# Replacements in an antibody Fv against Thermofilum prefoldin subunit beta

Target, prefoldin subunit beta from Thermofilum: MAAVEPSLAARYQQAVEELRAVVLNLQQYRARLLEIERVLKELEKLQDNYVYKSYGNLFFKTPKEEVVKELTSEKELLQIRVEEFSRREKLLRERISSLEKQLRGAQGA

Starting Fv, numbered sequentially along each chain: VH: QVQLVQSGAEVKKPGASVKVSCKASGYTFTIYTIHWVRQAPGQGLEWMGYIYLGDGDTKYNEKFKGKATMTSDTSASTAYMELSSLRSDDTAVYYCARGRKSSGYMQYWGQGTTVTVSS VL: DIVMTQSPSTLSASVGDRVTITCKASQSIEFYVAWYQQKPGKAPKLLISDADKLRSGVPSRFSGSGSGTEFTLTISSLQPDDFATYFCQQNYEDPLTFGQGTKLEIK

The two are predicted to dock like this:
Amino acid sequence: MAAVEPSLAARYQQAVEELRAVVLNLQQYRARLLEIERVLKELEKLQDNYVYKSYGNLFFKTPKEEVVKELTSEKELLQIRVEEFSRREKLLRERISSLEKQLRGAQGA
Amino acid sequence: QVQLVQSGAEVKKPGASVKVSCKASGYTFTIYTIHWVRQAPGQGLEWMGYIYLGDGDTKYNEKFKGKATMTSDTSASTAYMELSSLRSDDTAVYYCARGRKSSGYMQYWGQGTTVTVSS
Amino acid sequence: DIVMTQSPSTLSASVGDRVTITCKASQSIEFYVAWYQQKPGKAPKLLISDADKLRSGVPSRFSGSGSGTEFTLTISSLQPDDFATYFCQQNYEDPLTFGQGTKLEIK
């Protein structure tokens, strides 16, 4: 087995682990976005002006307009997070591809 | 649905000033930025700067520092750009465009405001 | 300032042709490139972000590619509606800068 620079292998492993963390966060943000979009769609259909908002085991009667405003704000923040993490994912995938090419070259392609 | 509606065309004499407005509709959040881009007749696009709608923070292209002043009125969801000491070479179409704080690309554009400076 | 240089400045092509417009940056900008289409008398329309991400509502015949210093916009089968001027734009660092534009003329 050809010797591989320890710093190349370490950098590759660090990039792969960071990529896994980034992808996990993206999955969570995208799932929350889908949930918010569903809830906002259902609120458009609702004729009642109030909903019940959960805090642990307690439910609070809350104006629909206030909930719509809160969810819309959260949606916008999540869209920023998704964009930031998607760009990070792209950078990491390019870095991993480059490191894989270097590791193959070090082993005497 | 996001819309940016700009104020109407202006004809000005050299030395005057003009204030162009850009009203956003659809939703208002402190997380987005209004860019100003100019296009002189028959020429390409030139970035002038941006303003953050949430706190009014601004960034200017050095070329337009002292010429352009960008402001906002958050309660009216409106951004403004004032051009001072107008010269004939300030004749252009001026666009506002919206991007998110962390993004440098401009997904929503106003219709443009033609400013004509003539003697 | 990062200079974005487009080529060609003018392109004449026929309906159905595959066309490619190139944009070169004066330094590496990774993938931070956007492409815009502008028709006469209209505001620019965003087509592509981050070098290769097709924006919603943009026809699939448009695609983008590249990284580092060289980027391309490709129209796989030119349609009459594609007559326009195209601009690339870097968003790697301020000041944001545009290419000088490519005017696409339909034969």

Nothing here was measured, and every structure and outcome came from a computer prediction.

## VH Phe29→Asp / VH Ser103→Arg

Consider VH Phe29→Asp / VH Ser103→Arg. Relative to the starting design, predicted affinity was lowered. Neither Fv could be placed reliably on the target, so there were no contacts to explain the drop or separate the two replacements. The starting design remained the current lead.

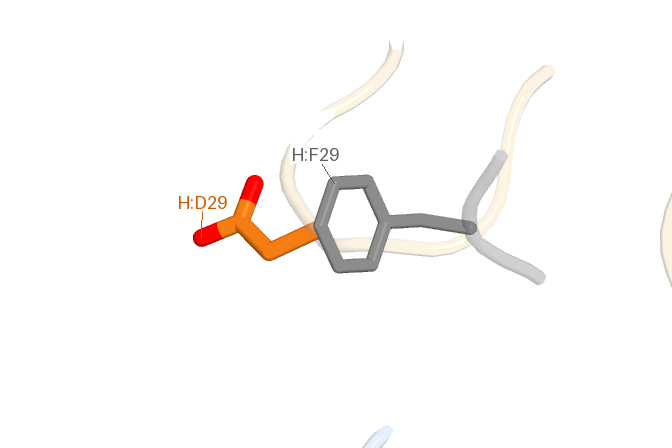
VH Phe29→Asp, with the old binder overlaid on the new pose, the old side chain gray and the new one orange; target residues, blue in other close-ups, are too distant to appear. Throughout, dashed lines are the polar contacts of just the one model drawn; the discussion ignores those that don't recur across predictions.

## VH Ile31→Leu

VH Ile31→Leu was flagged as probably tighter than the current lead in the prediction. The Fv now took up a defined position, with this CDR-H1 leucine resting against target Glu76, Leu77 and Ile80. Leucine branches farther from the backbone than isoleucine does, which may have suited this partly hydrophobic stretch of helix. The mutant became the current lead.

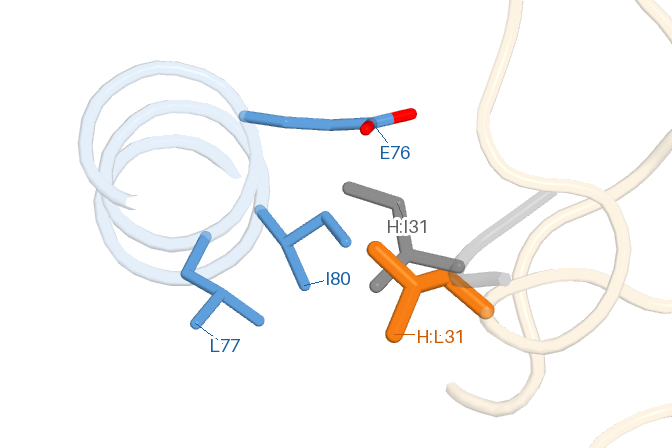
VH Ile31→Leu beside target Glu76, Leu77 and Ile80.

## VH Tyr32→Asp

With VH Tyr32→Asp introduced, the computed verdict for binding was impairment. The tyrosine had hydrogen-bonded to target Glu76 and leaned on Ile80, whereas the mutant had no dependable placement. Aspartate offers little nonpolar surface to an isoleucine and would put negative charge near a glutamate, so either effect could have hurt. Tyrosine stayed.

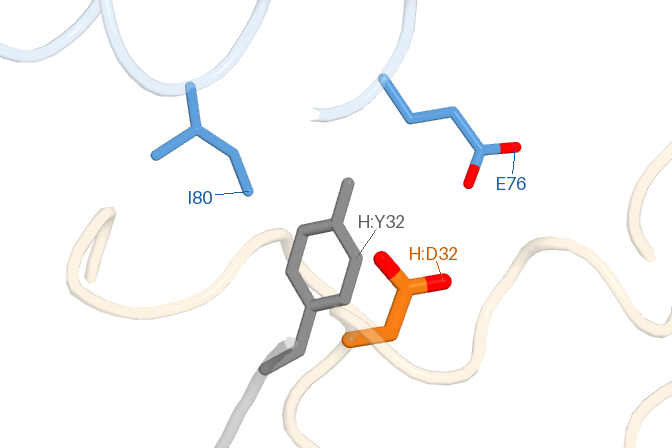
VH Tyr32→Asp with target Glu76 and Ile80.

## VL Asp50→Asn

Once VL Asp50→Asn was introduced, the Fv became a much weaker predicted binder. This CDR-L2 aspartate had lain against target Arg87, forming a salt bridge with it and a backbone hydrogen bond with target Lys90. With asparagine, the model no longer settled on a binding mode. Since asparagine is nearly the same size but neutral, the missing charge was the likely cause, and the mutant was dropped.

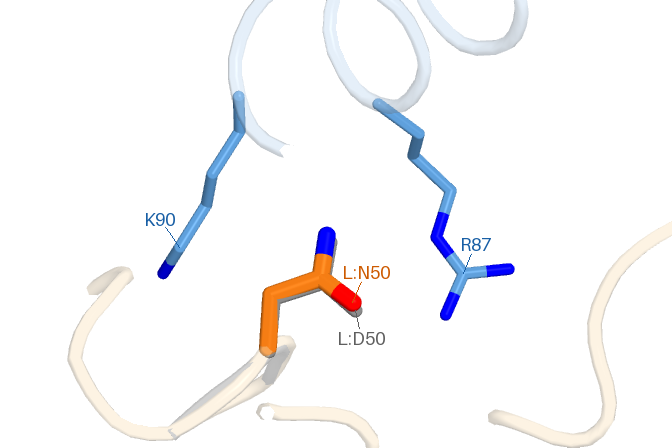
VL Asp50→Asn overlaid on the earlier design's pose, with target Arg87 and Lys90.

## VH Tyr27→Phe / VL Phe31→Met

Take VH Tyr27→Phe / VL Phe31→Met. Modelled affinity fell relative to the current lead. VH residue 27 only grazed target Glu76 with either ring. In CDR-L1, VL Phe31 had covered target Lys90, Leu91 and Glu94, while methionine merely brushed Arg87. That lost packing was the more plausible cause, though it was not isolated. A new hydrogen bond from VH Ser102 to target Glu84 did not rescue the pair, and neither replacement was kept.

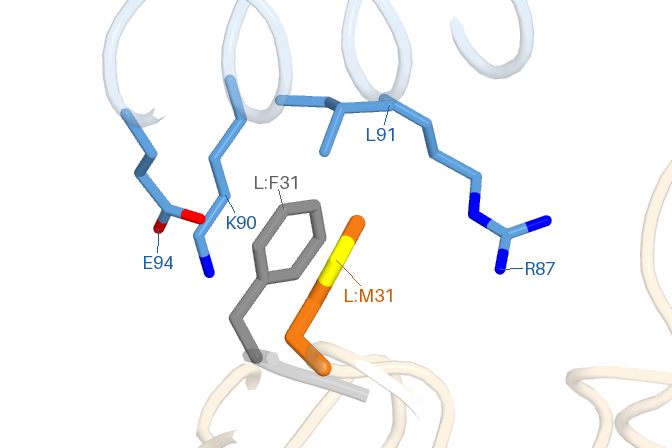
VL Phe31→Met with target Arg87, Lys90, Leu91 and Glu94.

## VH Arg100→Leu

The prediction flagged VH Arg100→Leu as probably tighter than the current lead. The CDR-H3 arginine had formed a salt bridge with target Glu83. Leucine gave that up but stayed against Glu83 and also reached Ile80, while VH Tyr105 gained packing against target Glu83 and Arg87. Exposed salt bridges compete with water, so the added nonpolar contact may have been worth more. This replacement joined VH Leu31 in the current lead.

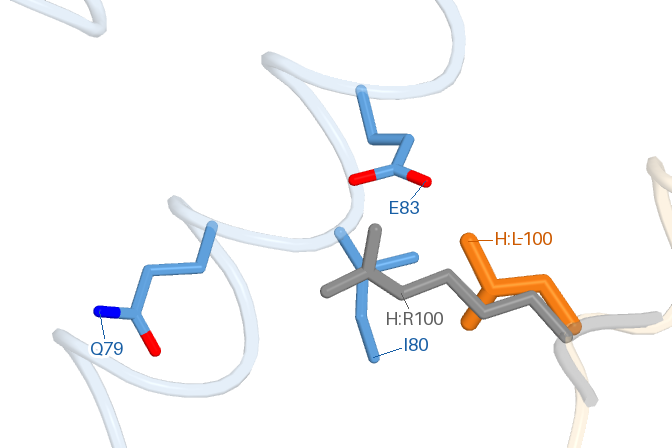
VH Arg100→Leu near target Gln79, Ile80 and Glu83.

## VL Asp50→Lys

For VL Asp50→Lys, the predicted verdict was severe impairment of binding. The aspartate had paired with target Arg87, and without it the Fv could not be positioned with any certainty. Lysine would bring positive charge toward target Arg87 and Lys90, presumably turning attraction into repulsion, although asparagine had already suggested that losing the acid was enough. Aspartate was retained.

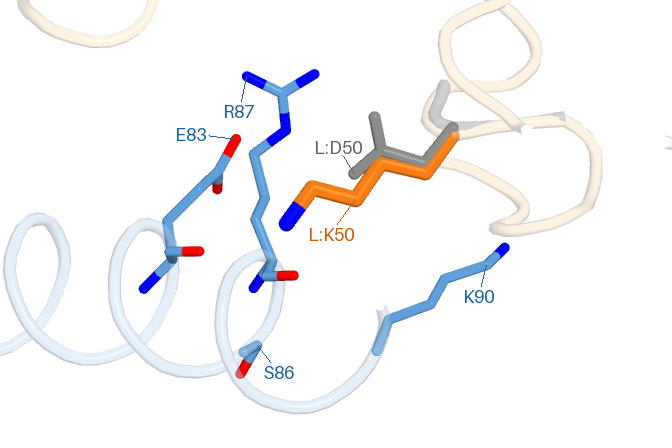
VL Asp50→Lys overlaid on the earlier design's pose, with target Glu83, Ser86, Arg87 and Lys90.

## VH Ser103→Asp

Once VH Ser103→Asp was in place, the Fv was predicted to bind neither more tightly nor more weakly. Aspartate kept the serine's contact with target Arg87 and added a salt bridge, but it also sat near the like charge of Glu83. VH Tyr105 lost its hydrogen bond and packing with target Glu83, and VH Ser102 lost its backbone hydrogen bond to target Arg87. Gains and losses apparently cancelled, and serine stayed.

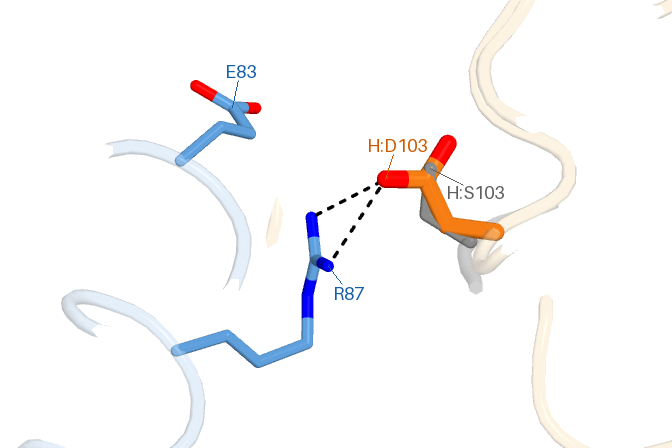
VH Ser103→Asp with target Glu83 and Arg87.

## VL Tyr32→Met / VL Asn91→Asp

Consider VL Tyr32→Met / VL Asn91→Asp. Computed affinity was raised over the current lead. Methionine lay against target Arg87 as the tyrosine had, and in CDR-L3 the asparagine's hydrogen bond to that arginine became a salt bridge. VL Phe31 also reached target Arg87, while VH Ser102 lost its backbone hydrogen bond there. The added charge pairing was an appealing explanation, but neither replacement was tested alone. Both were carried forward.

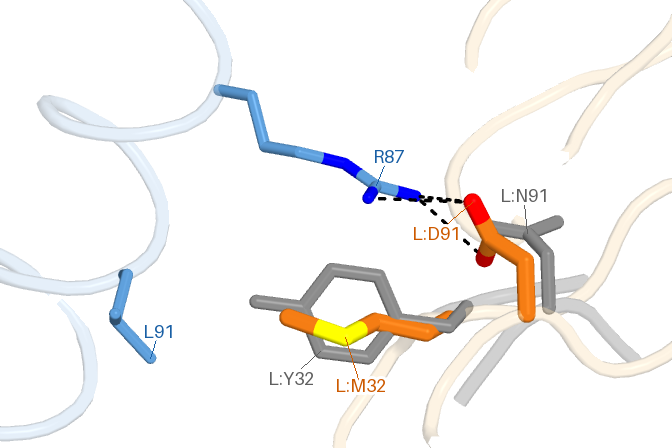
VL Tyr32→Met / VL Asn91→Asp with target Arg87 and Leu91.

## VH Ser103→Tyr / VL Phe31→Tyr

VH Ser103→Tyr / VL Phe31→Tyr was flagged as probably far looser than the current lead in the model. VH Ser103 had only skimmed target Arg87. Its replacement pressed against target Glu83, where VH Leu100 and VH Tyr105 lost their packing. VL Tyr31 still covered target Lys90, Leu91 and Glu94, but traded packing against Arg87 for a hydrogen bond to its backbone.

Crowding in CDR-H3 may have outweighed a new salt bridge from VL Lys53 to target Glu83, though the added VL hydroxyl could also have contributed. The pair was discarded.

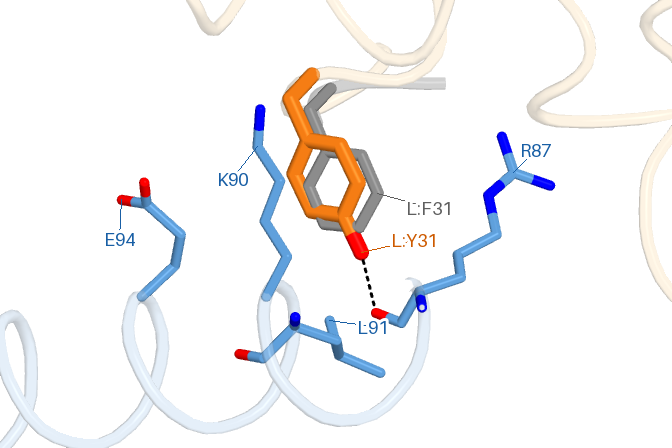
VL Phe31→Tyr with target Arg87, Lys90, Leu91 and Glu94.

## VH Tyr105→His

With VH Tyr105→His introduced, the modelled verdict for binding was essentially no change. Histidine preserved the hydrogen bond to target Glu83 but lost the larger ring's packing against Glu83 and Arg87, while VL Met32 picked up target Leu91. The tyrosine's packing therefore seemed dispensable or easily offset. The current lead was unchanged.

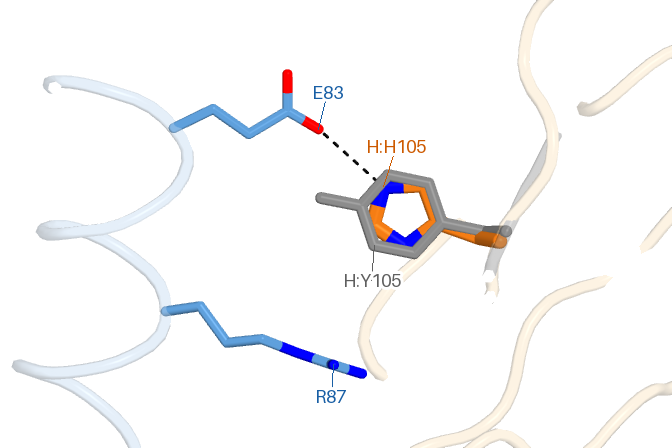
VH Tyr105→His beside target Glu83 and Arg87.

## VL Asp52→Glu

Once VL Asp52→Glu was introduced, the Fv was neither a tighter nor a weaker predicted binder. Either acid formed a salt bridge with target Lys90, whose flexible side chain could probably accommodate the extra methylene. Nearby, VL Asp50 exchanged its backbone hydrogen bond to that lysine for packing. The replacement was not adopted.

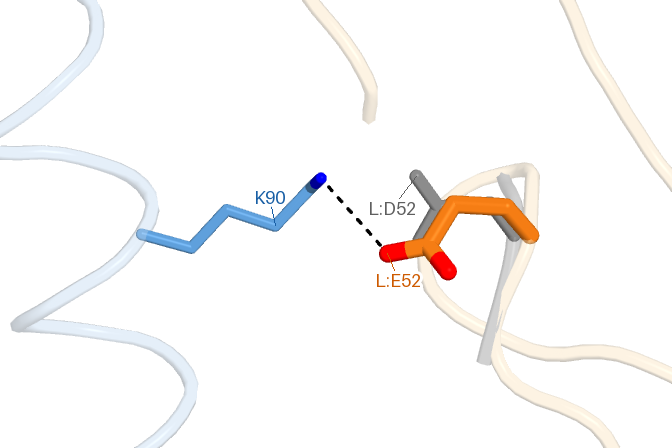
VL Asp52→Glu with target Lys90.

## VH Thr28→His / VL Asp50→Tyr

Take VH Thr28→His / VL Asp50→Tyr. Predicted affinity dropped sharply relative to the current lead. Histidine kept the threonine's hydrogen bonding to target Glu76 and added contact with Ser73. Tyrosine lay against target Arg87 and Lys90 but could not replace the aspartate's salt bridge, and VL Asp91 lost its own bridge to that arginine. Given the earlier single replacements of VL Asp50, losing this acid was the likelier culprit. Neither change was kept.

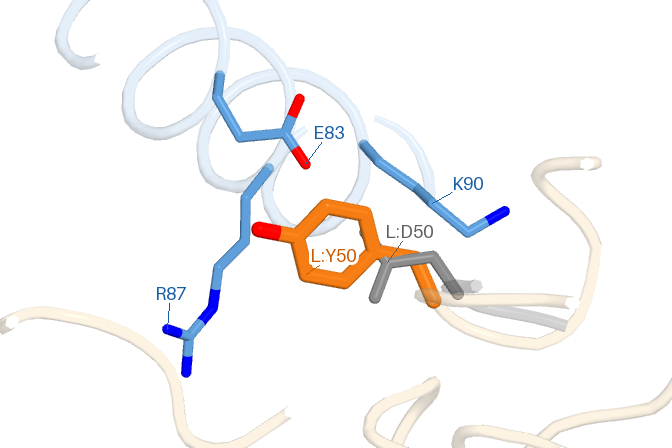
VL Asp50→Tyr with target Glu83, Arg87 and Lys90.

## VH Ser103→Glu / VL Asp91→Leu

The model flagged VH Ser103→Glu / VL Asp91→Leu as probably looser than the current lead. Leucine gave up the salt bridge to target Arg87 and hardly reached it, while glutamate supplied a bridge, packing and a backbone hydrogen bond there. VH Ser102 shifted from target Glu84 to Arg87. At target Glu83, VH Tyr105 lost packing and VL Lys53 gained a salt bridge.

An acid on CDR-H3 apparently could not stand in for the one on CDR-L3, although the two effects were not separated. The mutant was set aside.

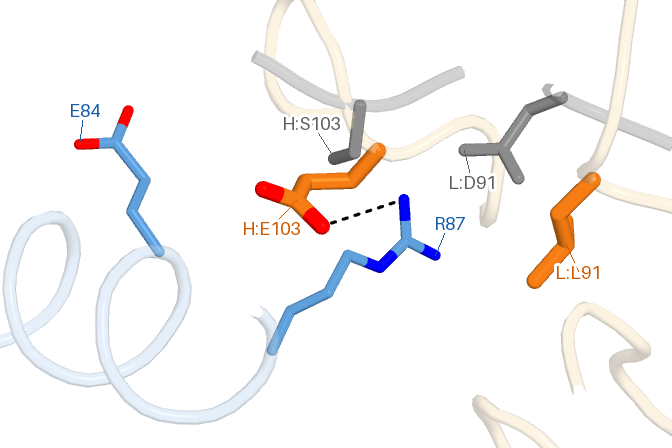
VH Ser103→Glu / VL Asp91→Leu with target Glu84 and Arg87.

## VH Tyr105→Asn

For VH Tyr105→Asn, the computed verdict was no real change in binding. Tyrosine had hydrogen-bonded to target Glu83 and rested against Glu83 and Arg87, whereas asparagine made no consistent target contact. Together with the histidine result, this suggested that the position contributed less than its contacts implied. The current lead kept tyrosine.

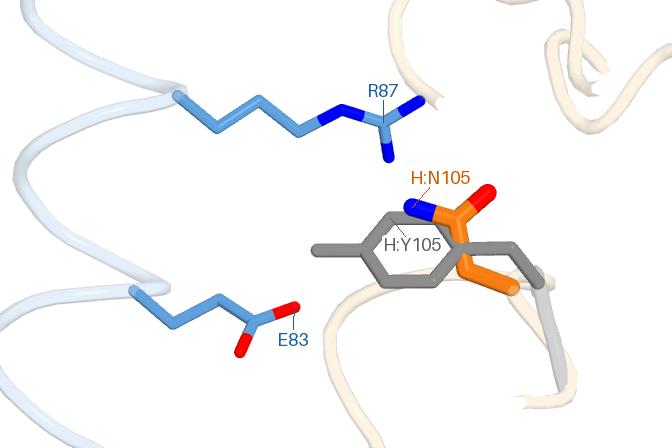
VH Tyr105→Asn with target Glu83 and Arg87.

## VL Met32→Asp

Once VL Met32→Asp was introduced, the Fv became a weaker binder in the prediction. Methionine's packing against target Arg87 gave way to a salt bridge, and VL Phe31 lost its contact with that arginine. With VL Asp50 and VL Asp91 already paired there, another acid may have crowded like charges together while removing useful nonpolar cover. Methionine stayed.

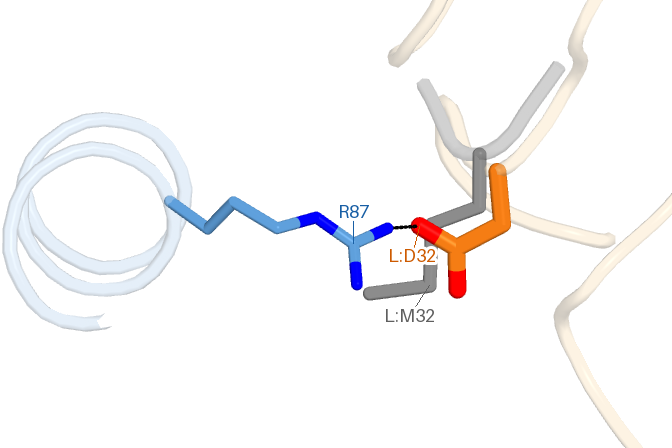
VL Met32→Asp beside target Arg87.

## VL Phe31→Ile

Consider VL Phe31→Ile. Expected affinity was neither raised nor lowered relative to the current lead. Isoleucine lost the ring's contact with target Arg87 but still covered Lys90, Leu91 and Glu94, and VL Met32 gained contact with target Leu91. An aromatic ring thus seemed unnecessary for covering this patch. With no gain predicted, phenylalanine was retained.

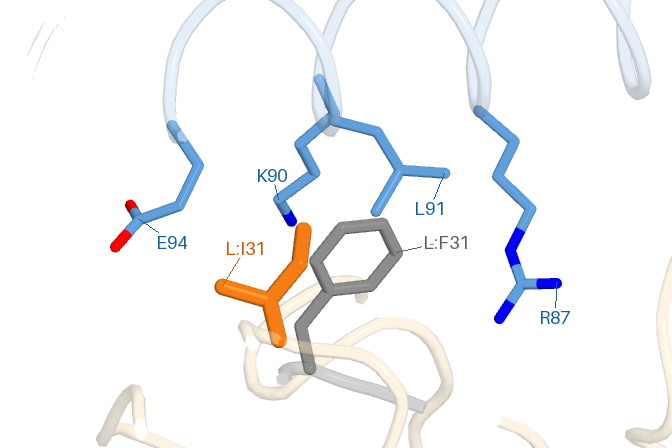
VL Phe31→Ile with target Arg87, Lys90, Leu91 and Glu94.

## VH Thr28→Arg / VL Asp91→Tyr

VH Thr28→Arg / VL Asp91→Tyr was flagged in the prediction as probably looser than the current lead. Arginine kept the backbone hydrogen bond to target Glu76, replaced the side-chain one with packing, and hydrogen-bonded to Ser73. VL Tyr91 made no lasting target contact, so the bridge to target Arg87 disappeared, although VL Lys53 gained one to target Glu83. Both mutants that removed VL Asp91 fared worse, which pointed to that acid without isolating it. The pair was not kept.

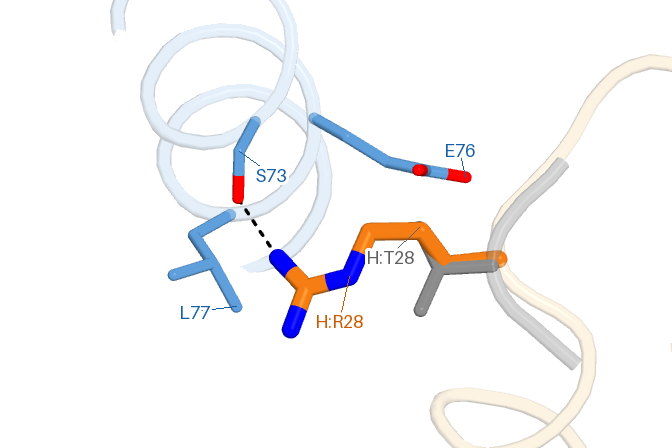
VH Thr28→Arg with target Ser73, Glu76 and Leu77.

## The best design and what this target wants

The best design combined VH Ile31→Leu / VH Arg100→Leu / VL Tyr32→Met / VL Asn91→Asp. Its predicted binding ranked far above that of the start, with moderate confidence in the modelled interface.

Its sequence: VH: QVQLVQSGAEVKKPGASVKVSCKASGYTFTLYTIHWVRQAPGQGLEWMGYIYLGDGDTKYNEKFKGKATMTSDTSASTAYMELSSLRSDDTAVYYCARGLKSSGYMQYWGQGTTVTVSS VL: DIVMTQSPSTLSASVGDRVTITCKASQSIEFMVAWYQQKPGKAPKLLISDADKLRSGVPSRFSGSGSGTEFTLTISSLQPDDFATYFCQQDYEDPLTFGQGTKLEIK

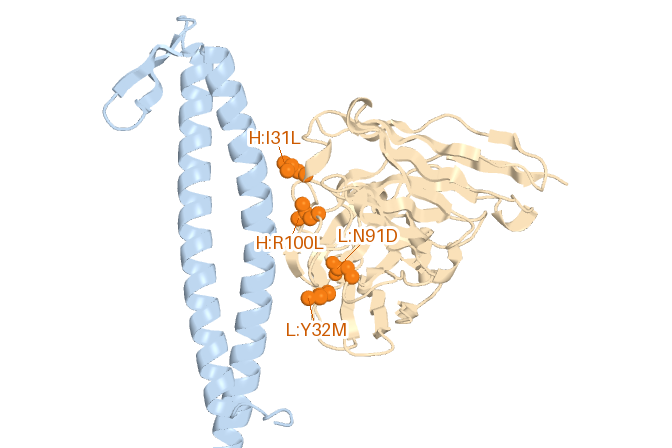
The whole final complex, with the target pale blue, the binder pale orange and side chains that differ from the start as orange spheres.

The predictions favored a binder that followed the chemistry of the helical surface from target Glu76 to Glu94. The clearest preference was for aspartate at VL 50, facing target Arg87. Aspartate at VL 91 appeared to support it, and either acid served at VL 52, opposite target Lys90.

On either side, the predictions favored nonpolar packing. Around target Ile80, that meant leucines at VH 31 and VH 100, plus VH Tyr32, which joined VH Thr28 in hydrogen bonding to target Glu76. Toward target Leu91, it meant phenylalanine or isoleucine at VL 31, with methionine preferred over aspartate at VL 32. VH 105 tolerated smaller polar residues. VH Ser102 hydrogen-bonded to target Glu84 and VL Arg55 paired with target Glu83, but neither was varied.

The predictions argued against removing the acids at VL 50 and VL 91, against swapping the packing residue at position 32 of either chain for aspartate and, less certainly, against bulky residues at VH 103. A new salt bridge was no guarantee of better predicted binding when it came at the cost of existing packing.